The target is a PAS domain-containing protein from Dietzia timorensis.

Target sequence: MPMVVFNHQGVIIDVNDAFADVLGRLRGDLLGIPGRDLGFVNVESKLDDALLWLFAGVTESLSVCCQLTSGEGLPVWTEMHMSVSIGRDHSEVLAIVQDRTDEMWDSGSSRDFGS

Starting antibody Fv, numbered sequentially along each chain: VH: QVQLVQSGSEVKKPGASVKVSCKASGYTFTSHMLSWVRQAPGQGLEWMGWIPPSLGRAKYGNNLQGRVTVTTDTSTATAYMEVRSLTSDDTAVYYCARVAGGRGEGGMDVWGQGTLVTVSS VL: DVVMTQSPLSLPVTLGQPASISCRSSQSLLQSNGNTYLNWFQQRPGQSPRRLIYKVSNRASGVPDRFSGSGSGTTFTLKISRVEAEDVGIYYCMQESPQGNTFGQGTKVEIK

Structure prediction before any mutation:
Amino acid sequence: MPMVVFNHQGVIIDVNDAFADVLGRLRGDLLGIPGRDLGFVNVESKLDDALLWLFAGVTESLSVCCQLTSGEGLPVWTEMHMSVSIGRDHSEVLAIVQDRTDEMWDSGSSRDFGS
Amino acid sequence: QVQLVQSGSEVKKPGASVKVSCKASGYTFTSHMLSWVRQAPGQGLEWMGWIPPSLGRAKYGNNLQGRVTVTTDTSTATAYMEVRSLTSDDTAVYYCARVAGGRGEGGMDVWGQGTLVTVSS
Amino acid sequence: DVVMTQSPLSLPVTLGQPASISCRSSQSLLQSNGNTYLNWFQQRPGQSPRRLIYKVSNRASGVPDRFSGSGSGTTFTLKISRVEAEDVGIYYCMQESPQGNTFGQGTKVEIK
């Protein structure tokens, strides 16, 4: 199950191998970068907006559909299920990531990844 | 007692900039976002943007994108809103408001007194 | 952007009678977490806005029980069961979402 953890500054502080594999990127290259830097098209606004809401305490959980950038520079269509958790020093956000890229190719359909 | 106290009214010429301050007291400044809302004379409320002080990254409304900068100074518990390249259409009362977090409420539960900015030639 | 449309824009009322204000959104306000962040504010003449209702139907602290909110999806209502003289002012709905906030145009409530 692909997973990524963000700190209260929106920076990636943990990923598992499944998430690294979804993006075709090395775990070490993902740690320490802002989540907004994962975006392919408009993910900077969607992912970062959701993180802002969660860390501001408006809600404890939220899902967003967004396109990420693979290590080869290609779009990866994802659905991120995010929740606030208690971290070492501050609240953190855990995201469970579903890769939806096969659904985009299999049906020839496109999805609105705005929300 | 939670309070938001804003800087005083200002008169500006077209093309100038204005920076409004909002000093928070009575709560942990970093535990809530601040929102900025303006109201032109005789008109409704317009959301301008918001910033969580701990994240340091603001979200802006579409109408003023590129001309508005929202910042915070956590050491003084003060938020700032700056509008550049002023026109007469920017004449308004500018409010800061605290976003109700921590209980999942949302909304703006505490409002500043407002700052009138007048843009005239 | 989400557009919020209020109706009516002007509402003359008789003291002691009920009043009702409608707010419609251009899209559903239901978030993926099951919540709807629809708020109502009151702005009395010469004052800052005051929060009345949050998350559709919850009264804010200090708001009299004659104010109630209801609705879902794209249609929302603020009701005042018995209008008092202090209820004069402009009432705004506002949606909240991660992409930003949008106010309705406002409804001016006046005593006939």

Every structure here, and every gain, loss or tie in binding, is computed rather than measured.

## Heavy P52L

What consequence do you predict for target engagement from heavy P52L, in CDR-H2?

Result: Probably stronger engagement. The proline rests against target L52 alone, while the leucine also reaches target F55 and A56. A longer nonpolar side chain seems to cover more of this hydrophobic helix face. The mutant becomes the reference, the best design so far and the basis for further mutations.

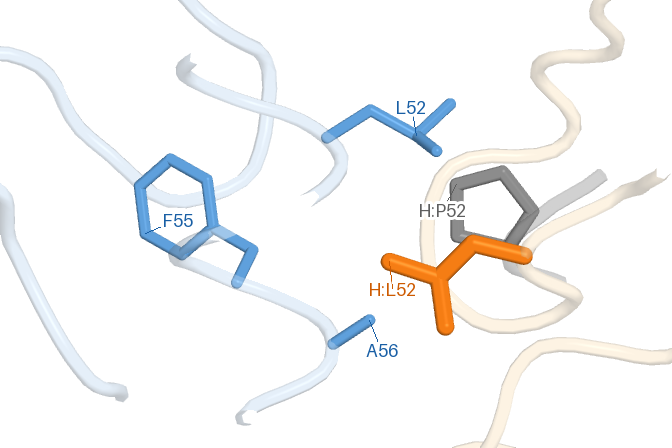
Heavy P52L with target L52, F55 and A56, showing the old side chain in gray, the new in orange and the target's residues in blue. Dashes in these pictures mark polar contacts in a single prediction; a bond that most other predictions lack is treated as absent in the text.

## Heavy G102R

Would heavy G102R, in CDR-H3, disrupt binding?

Result: No, predicted binding looks undisturbed. Glycine makes a backbone-to-backbone hydrogen bond with target G57, whereas arginine only grazes target A56 and G57. The contacts do not explain why losing that bond costs so little. The reference stays.

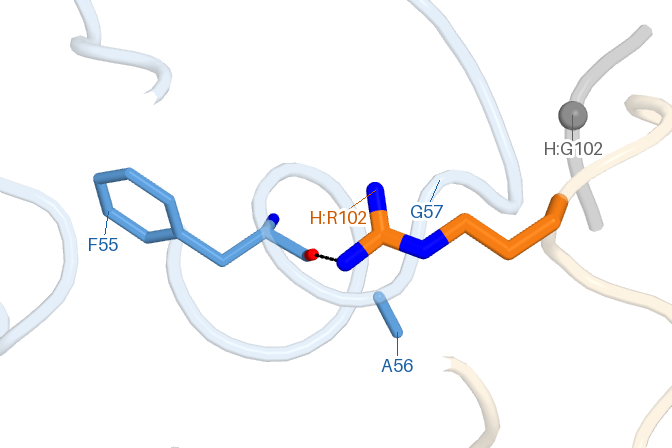
Heavy G102R with target F55, A56 and G57.

## Light Y37A and S97D

With light Y37A in CDR-L1 and light S97D in CDR-L3, in which direction does binding move?

Result: Sharply downward in the prediction. In the reference, the tyrosine lies against target W53 and V58 and hydrogen-bonds to target T59, while the serine just brushes target W53. The mutant cannot be placed reliably on the target. Losing the aromatic ring is a plausible cause, but this pair alone cannot assign blame. Neither mutation is kept.

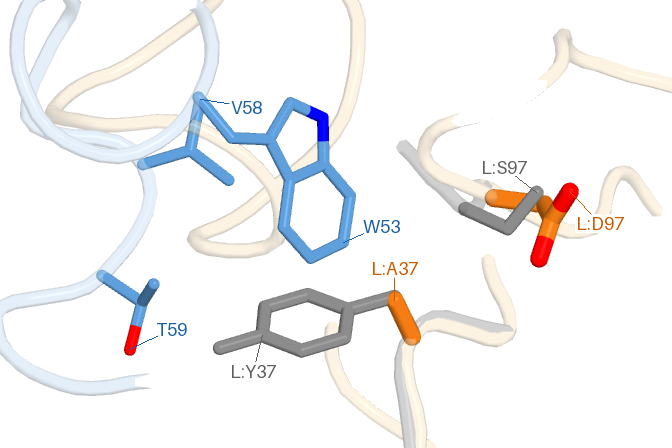
Light Y37A and S97D, laid onto the reference pose, with target W53, V58 and T59.

## Light P98D

May I ask whether light P98D, in CDR-L3, reduces the binder's hold?

Result: Yes, the modelled hold is greatly reduced. Proline sits against target D49 and W53; aspartate keeps both neighbours and adds target L62. The likely trouble is a negative charge placed beside an acidic residue and among hydrophobic ones. We keep proline.

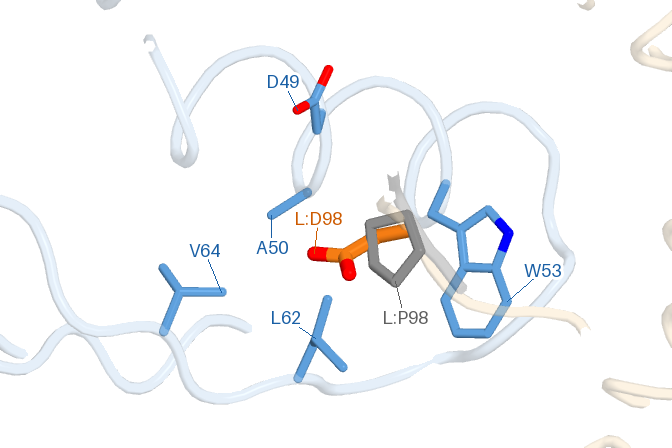
Light P98D with target D49, A50, W53, L62 and V64.

## Heavy M33W

So if I introduce heavy M33W in CDR-H1, does binding go down?

Result: Yes, predicted binding drops steeply. Methionine fits against target A56, but with tryptophan no dependable bound arrangement emerges. Its rigid double ring may be too bulky for the space beside the helix. The mutant is set aside.

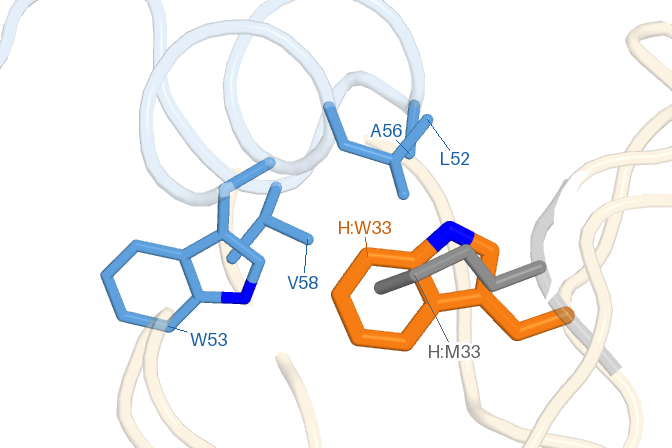
Heavy M33W with target L52, W53, A56 and V58.

## Heavy S31Y

Does heavy S31Y, also in CDR-H1, help or hurt?

Result: Neither, by the prediction. Serine and tyrosine both merely skim target A56, suggesting a position at the rim where a ring finds little to cover. The reference is unchanged.

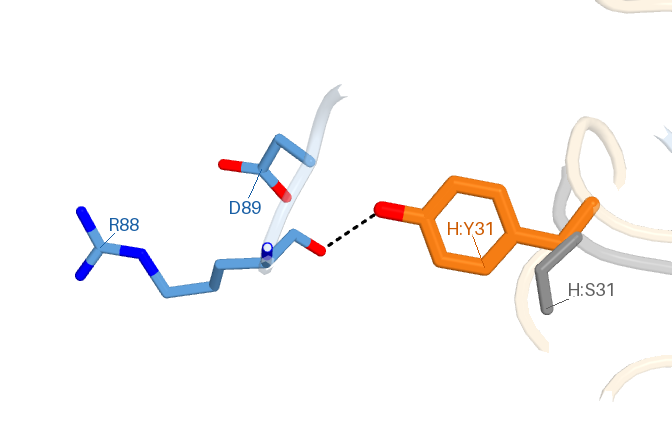
Heavy S31Y with target R88 and D89.

## Heavy M33L

What do you expect heavy M33L to do to engagement?

Result: Probably strengthen it. Leucine preserves methionine's contact with target A56 and adds target L52, although that addition comes and goes in later structures. Given the tryptophan result, a compact hydrophobic shape appears to suit this spot better than sheer bulk. This mutant is the new reference.

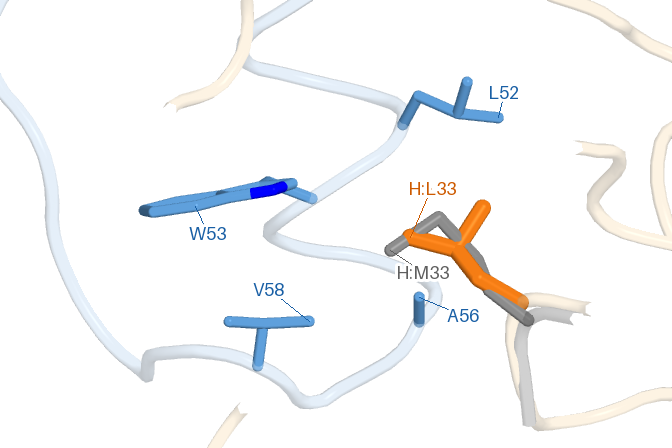
Heavy M33L with target L52, W53, A56 and V58.

## Light Q31L and N33D

Would light Q31L and N33D, together in CDR-L1, disrupt binding?

Result: No, they enhance predicted binding. In the reference, light Q31 only brushes target L62; leucine settles against target W53 and S115. Light N33 hydrogen-bonds to target T59 and the backbone of target S61; aspartate keeps the first bond, loses the second and leans on target L62. Elsewhere, heavy L55 loses its contact with target H8.

Leucine against tryptophan makes chemical sense, but neither mutation is tested alone, so the credit belongs to the pair. Both enter the reference.

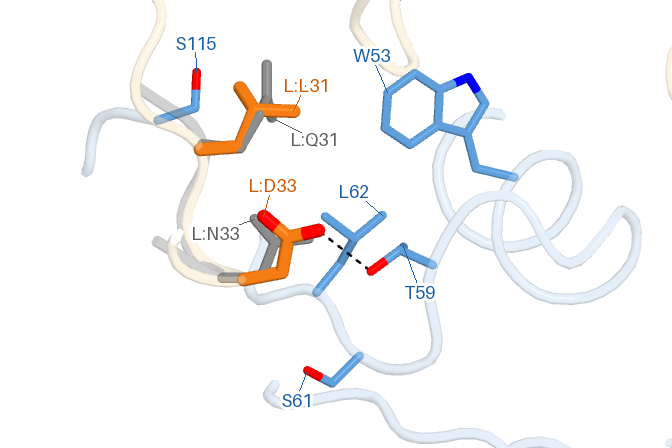
Light Q31L and N33D with target W53, T59, S61, L62 and S115.

## Heavy W50G

For heavy W50G, in CDR-H2, which way does binding go?

Result: Downward: computed binding deteriorates. The tryptophan presses against target W53, and glycine keeps no lasting contact. Heavy L33 regains target L52 and light Y37 gains a hydrogen bond to the backbone of target V58, but these apparently cannot replace a broad aromatic surface. Tryptophan stays.

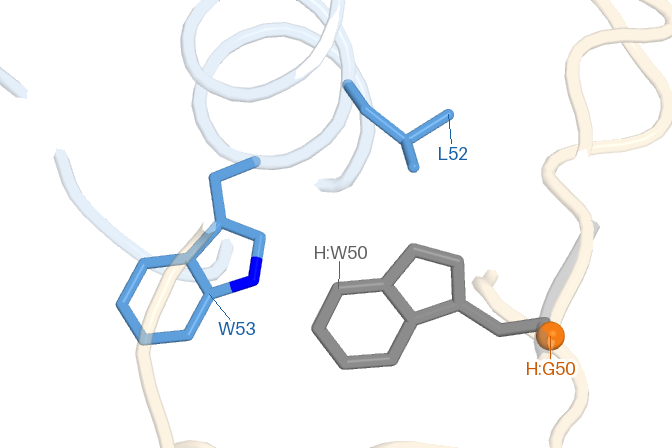
Heavy W50G with target L52 and W53.

## Light S32Q

Does light S32Q, in CDR-L1, loosen the hold, would you say?

Result: Yes, the predicted hold is reduced. Both side chains touch target S63, but only serine hydrogen-bonds to its backbone, perhaps because glutamine is too long. Heavy K59 also loses its salt bridge with target E44, so the cost may not be purely local. We keep serine.

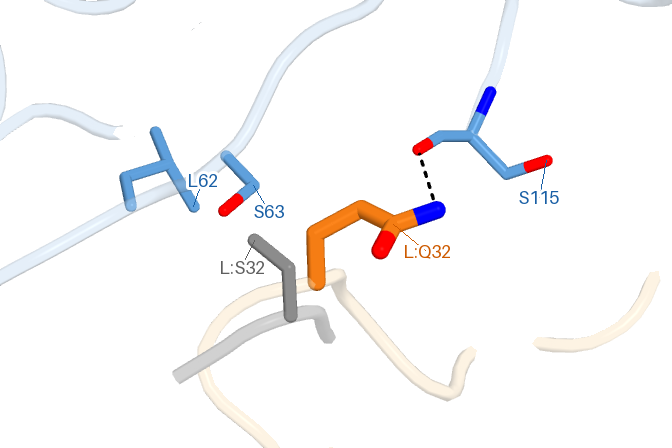
Light S32Q with target L62, S63 and S115.

## Heavy L55D

So if I put heavy L55D into CDR-H2, does binding fall?

Result: No, it is expected to hold steady. Leucine lies against target Q9 and L52, while aspartate scarcely reaches target H8 and Q9. That packing seems to contribute little, possibly because it lies at the edge of the hydrophobic patch. The reference stands.

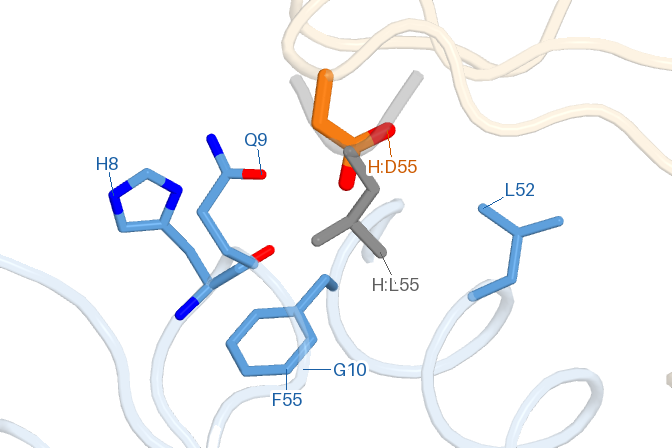
Heavy L55D with target H8, Q9, G10, L52 and F55.

## Heavy G104K

Does heavy G104K, in CDR-H3, help or hurt?

Result: Neither, as modelled. Glycine only grazes target G57 and V58; lysine reaches target E60 and forms a salt bridge. The attraction may merely repay the cost of drawing charges out of water and restraining a flexible side chain. The mutation is not carried forward.

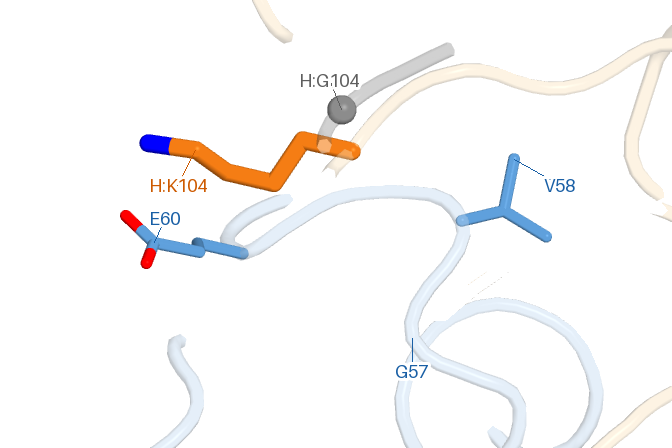
Heavy G104K with target G57, V58 and E60.

## Light S97D

What do you predict for engagement with light S97D alone?

Result: Probably no change. Aspartate, like serine, hardly meets target W53. Light S32 gains hydrogen bonding to the backbone of target F113, without evident benefit. Although the reference has since changed, this points to light Y37A as the main cause of the earlier double mutant's large loss. Serine remains.

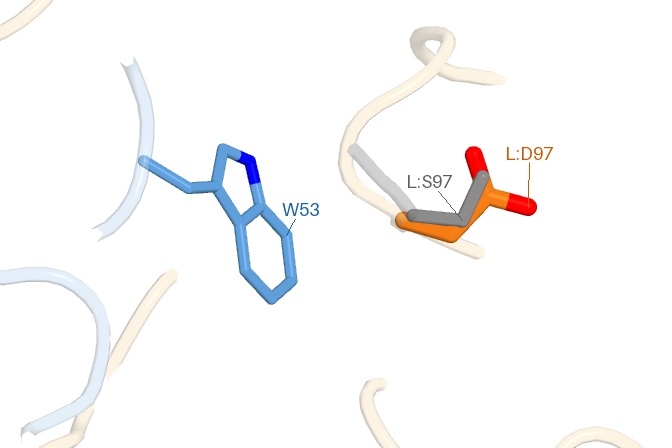
Light S97D with target W53.

## Heavy R57G and G102R

Would heavy R57G in CDR-H2, combined with heavy G102R, disrupt binding?

Result: No, modelled binding is about the same. Heavy R57 lies along target D48 and L52 and forms a salt bridge with the former, but it also sits near the positive target R36. Glycine keeps only a faint touch on target L52, so lost attraction and relieved repulsion may offset each other. Heavy G102R again gives up the backbone bond to target G57, while heavy L55 gains contact with target F55. Neither mutation is adopted.

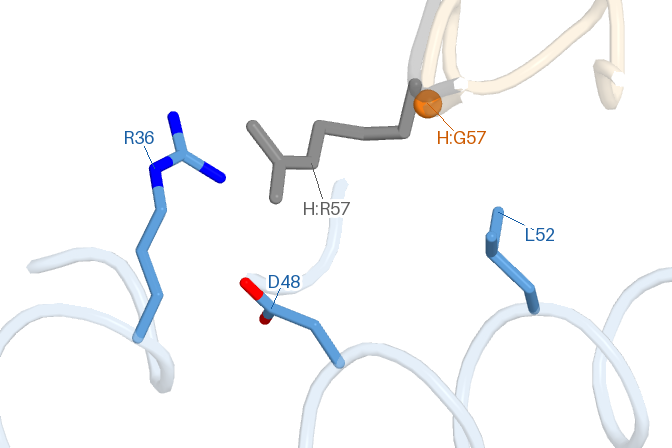
Heavy R57G with target R36, D48 and L52.

## Heavy S54D

For heavy S54D, in CDR-H2, what is the direction of any change in binding?

Result: No directional change is predicted. Serine scarcely touches target H8, whereas aspartate rests against it and makes a hydrogen bond. Meanwhile, heavy K59 loses its salt bridge to target E44, which may cancel the gain. The reference stays.

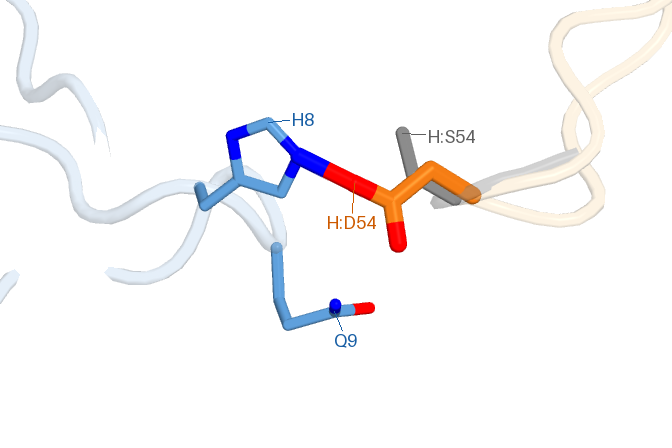
Heavy S54D with target H8 and Q9.

## What does this target want?

The best design carries heavy M33L and P52L with light Q31L and N33D. It is predicted to bind far better than the start, with a confidently modelled interface.

Final sequence: VH: QVQLVQSGSEVKKPGASVKVSCKASGYTFTSHLLSWVRQAPGQGLEWMGWILPSLGRAKYGNNLQGRVTVTTDTSTATAYMEVRSLTSDDTAVYYCARVAGGRGEGGMDVWGQGTLVTVSS VL: DVVMTQSPLSLPVTLGQPASISCRSSQSLLLSDGNTYLNWFQQRPGQSPRRLIYKVSNRASGVPDRFSGSGSGTTFTLKISRVEAEDVGIYYCMQESPQGNTFGQGTKVEIK

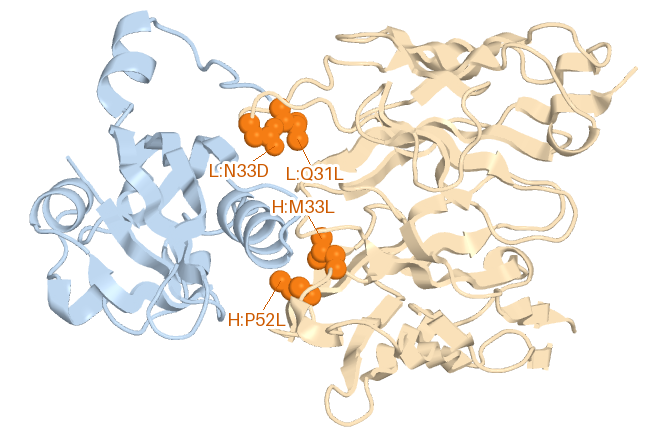
The final complex, with the target pale blue, the binder pale orange and side chains that differ from the start as orange spheres.

The predictions favor well-fitted hydrophobic cover for the target helix bearing L52, W53, F55 and A56. Leucines suit heavy positions 33 and 52. Target W53 is surrounded by the aromatic heavy W50 and light Y37, the nonpolar light L31 and P98, and light E96.

Around that core, they favor short polar side chains: light S32 bonds to the backbone of target S63, and light D33, introduced together with light L31, bonds to target T59. Heavy K59 supplies a positive partner for target E44 and D49, though it is never itself mutated.

They disfavor tryptophan at heavy 33, aspartate at light 98, glutamine at light 32, and removing the ring from heavy W50 or, by inference, light Y37. Heavy positions 31, 54, 55, 57, 102 and 104 and light 97 tolerate the mutations tried, but even a new salt bridge or hydrogen bond among them brings no predicted gain.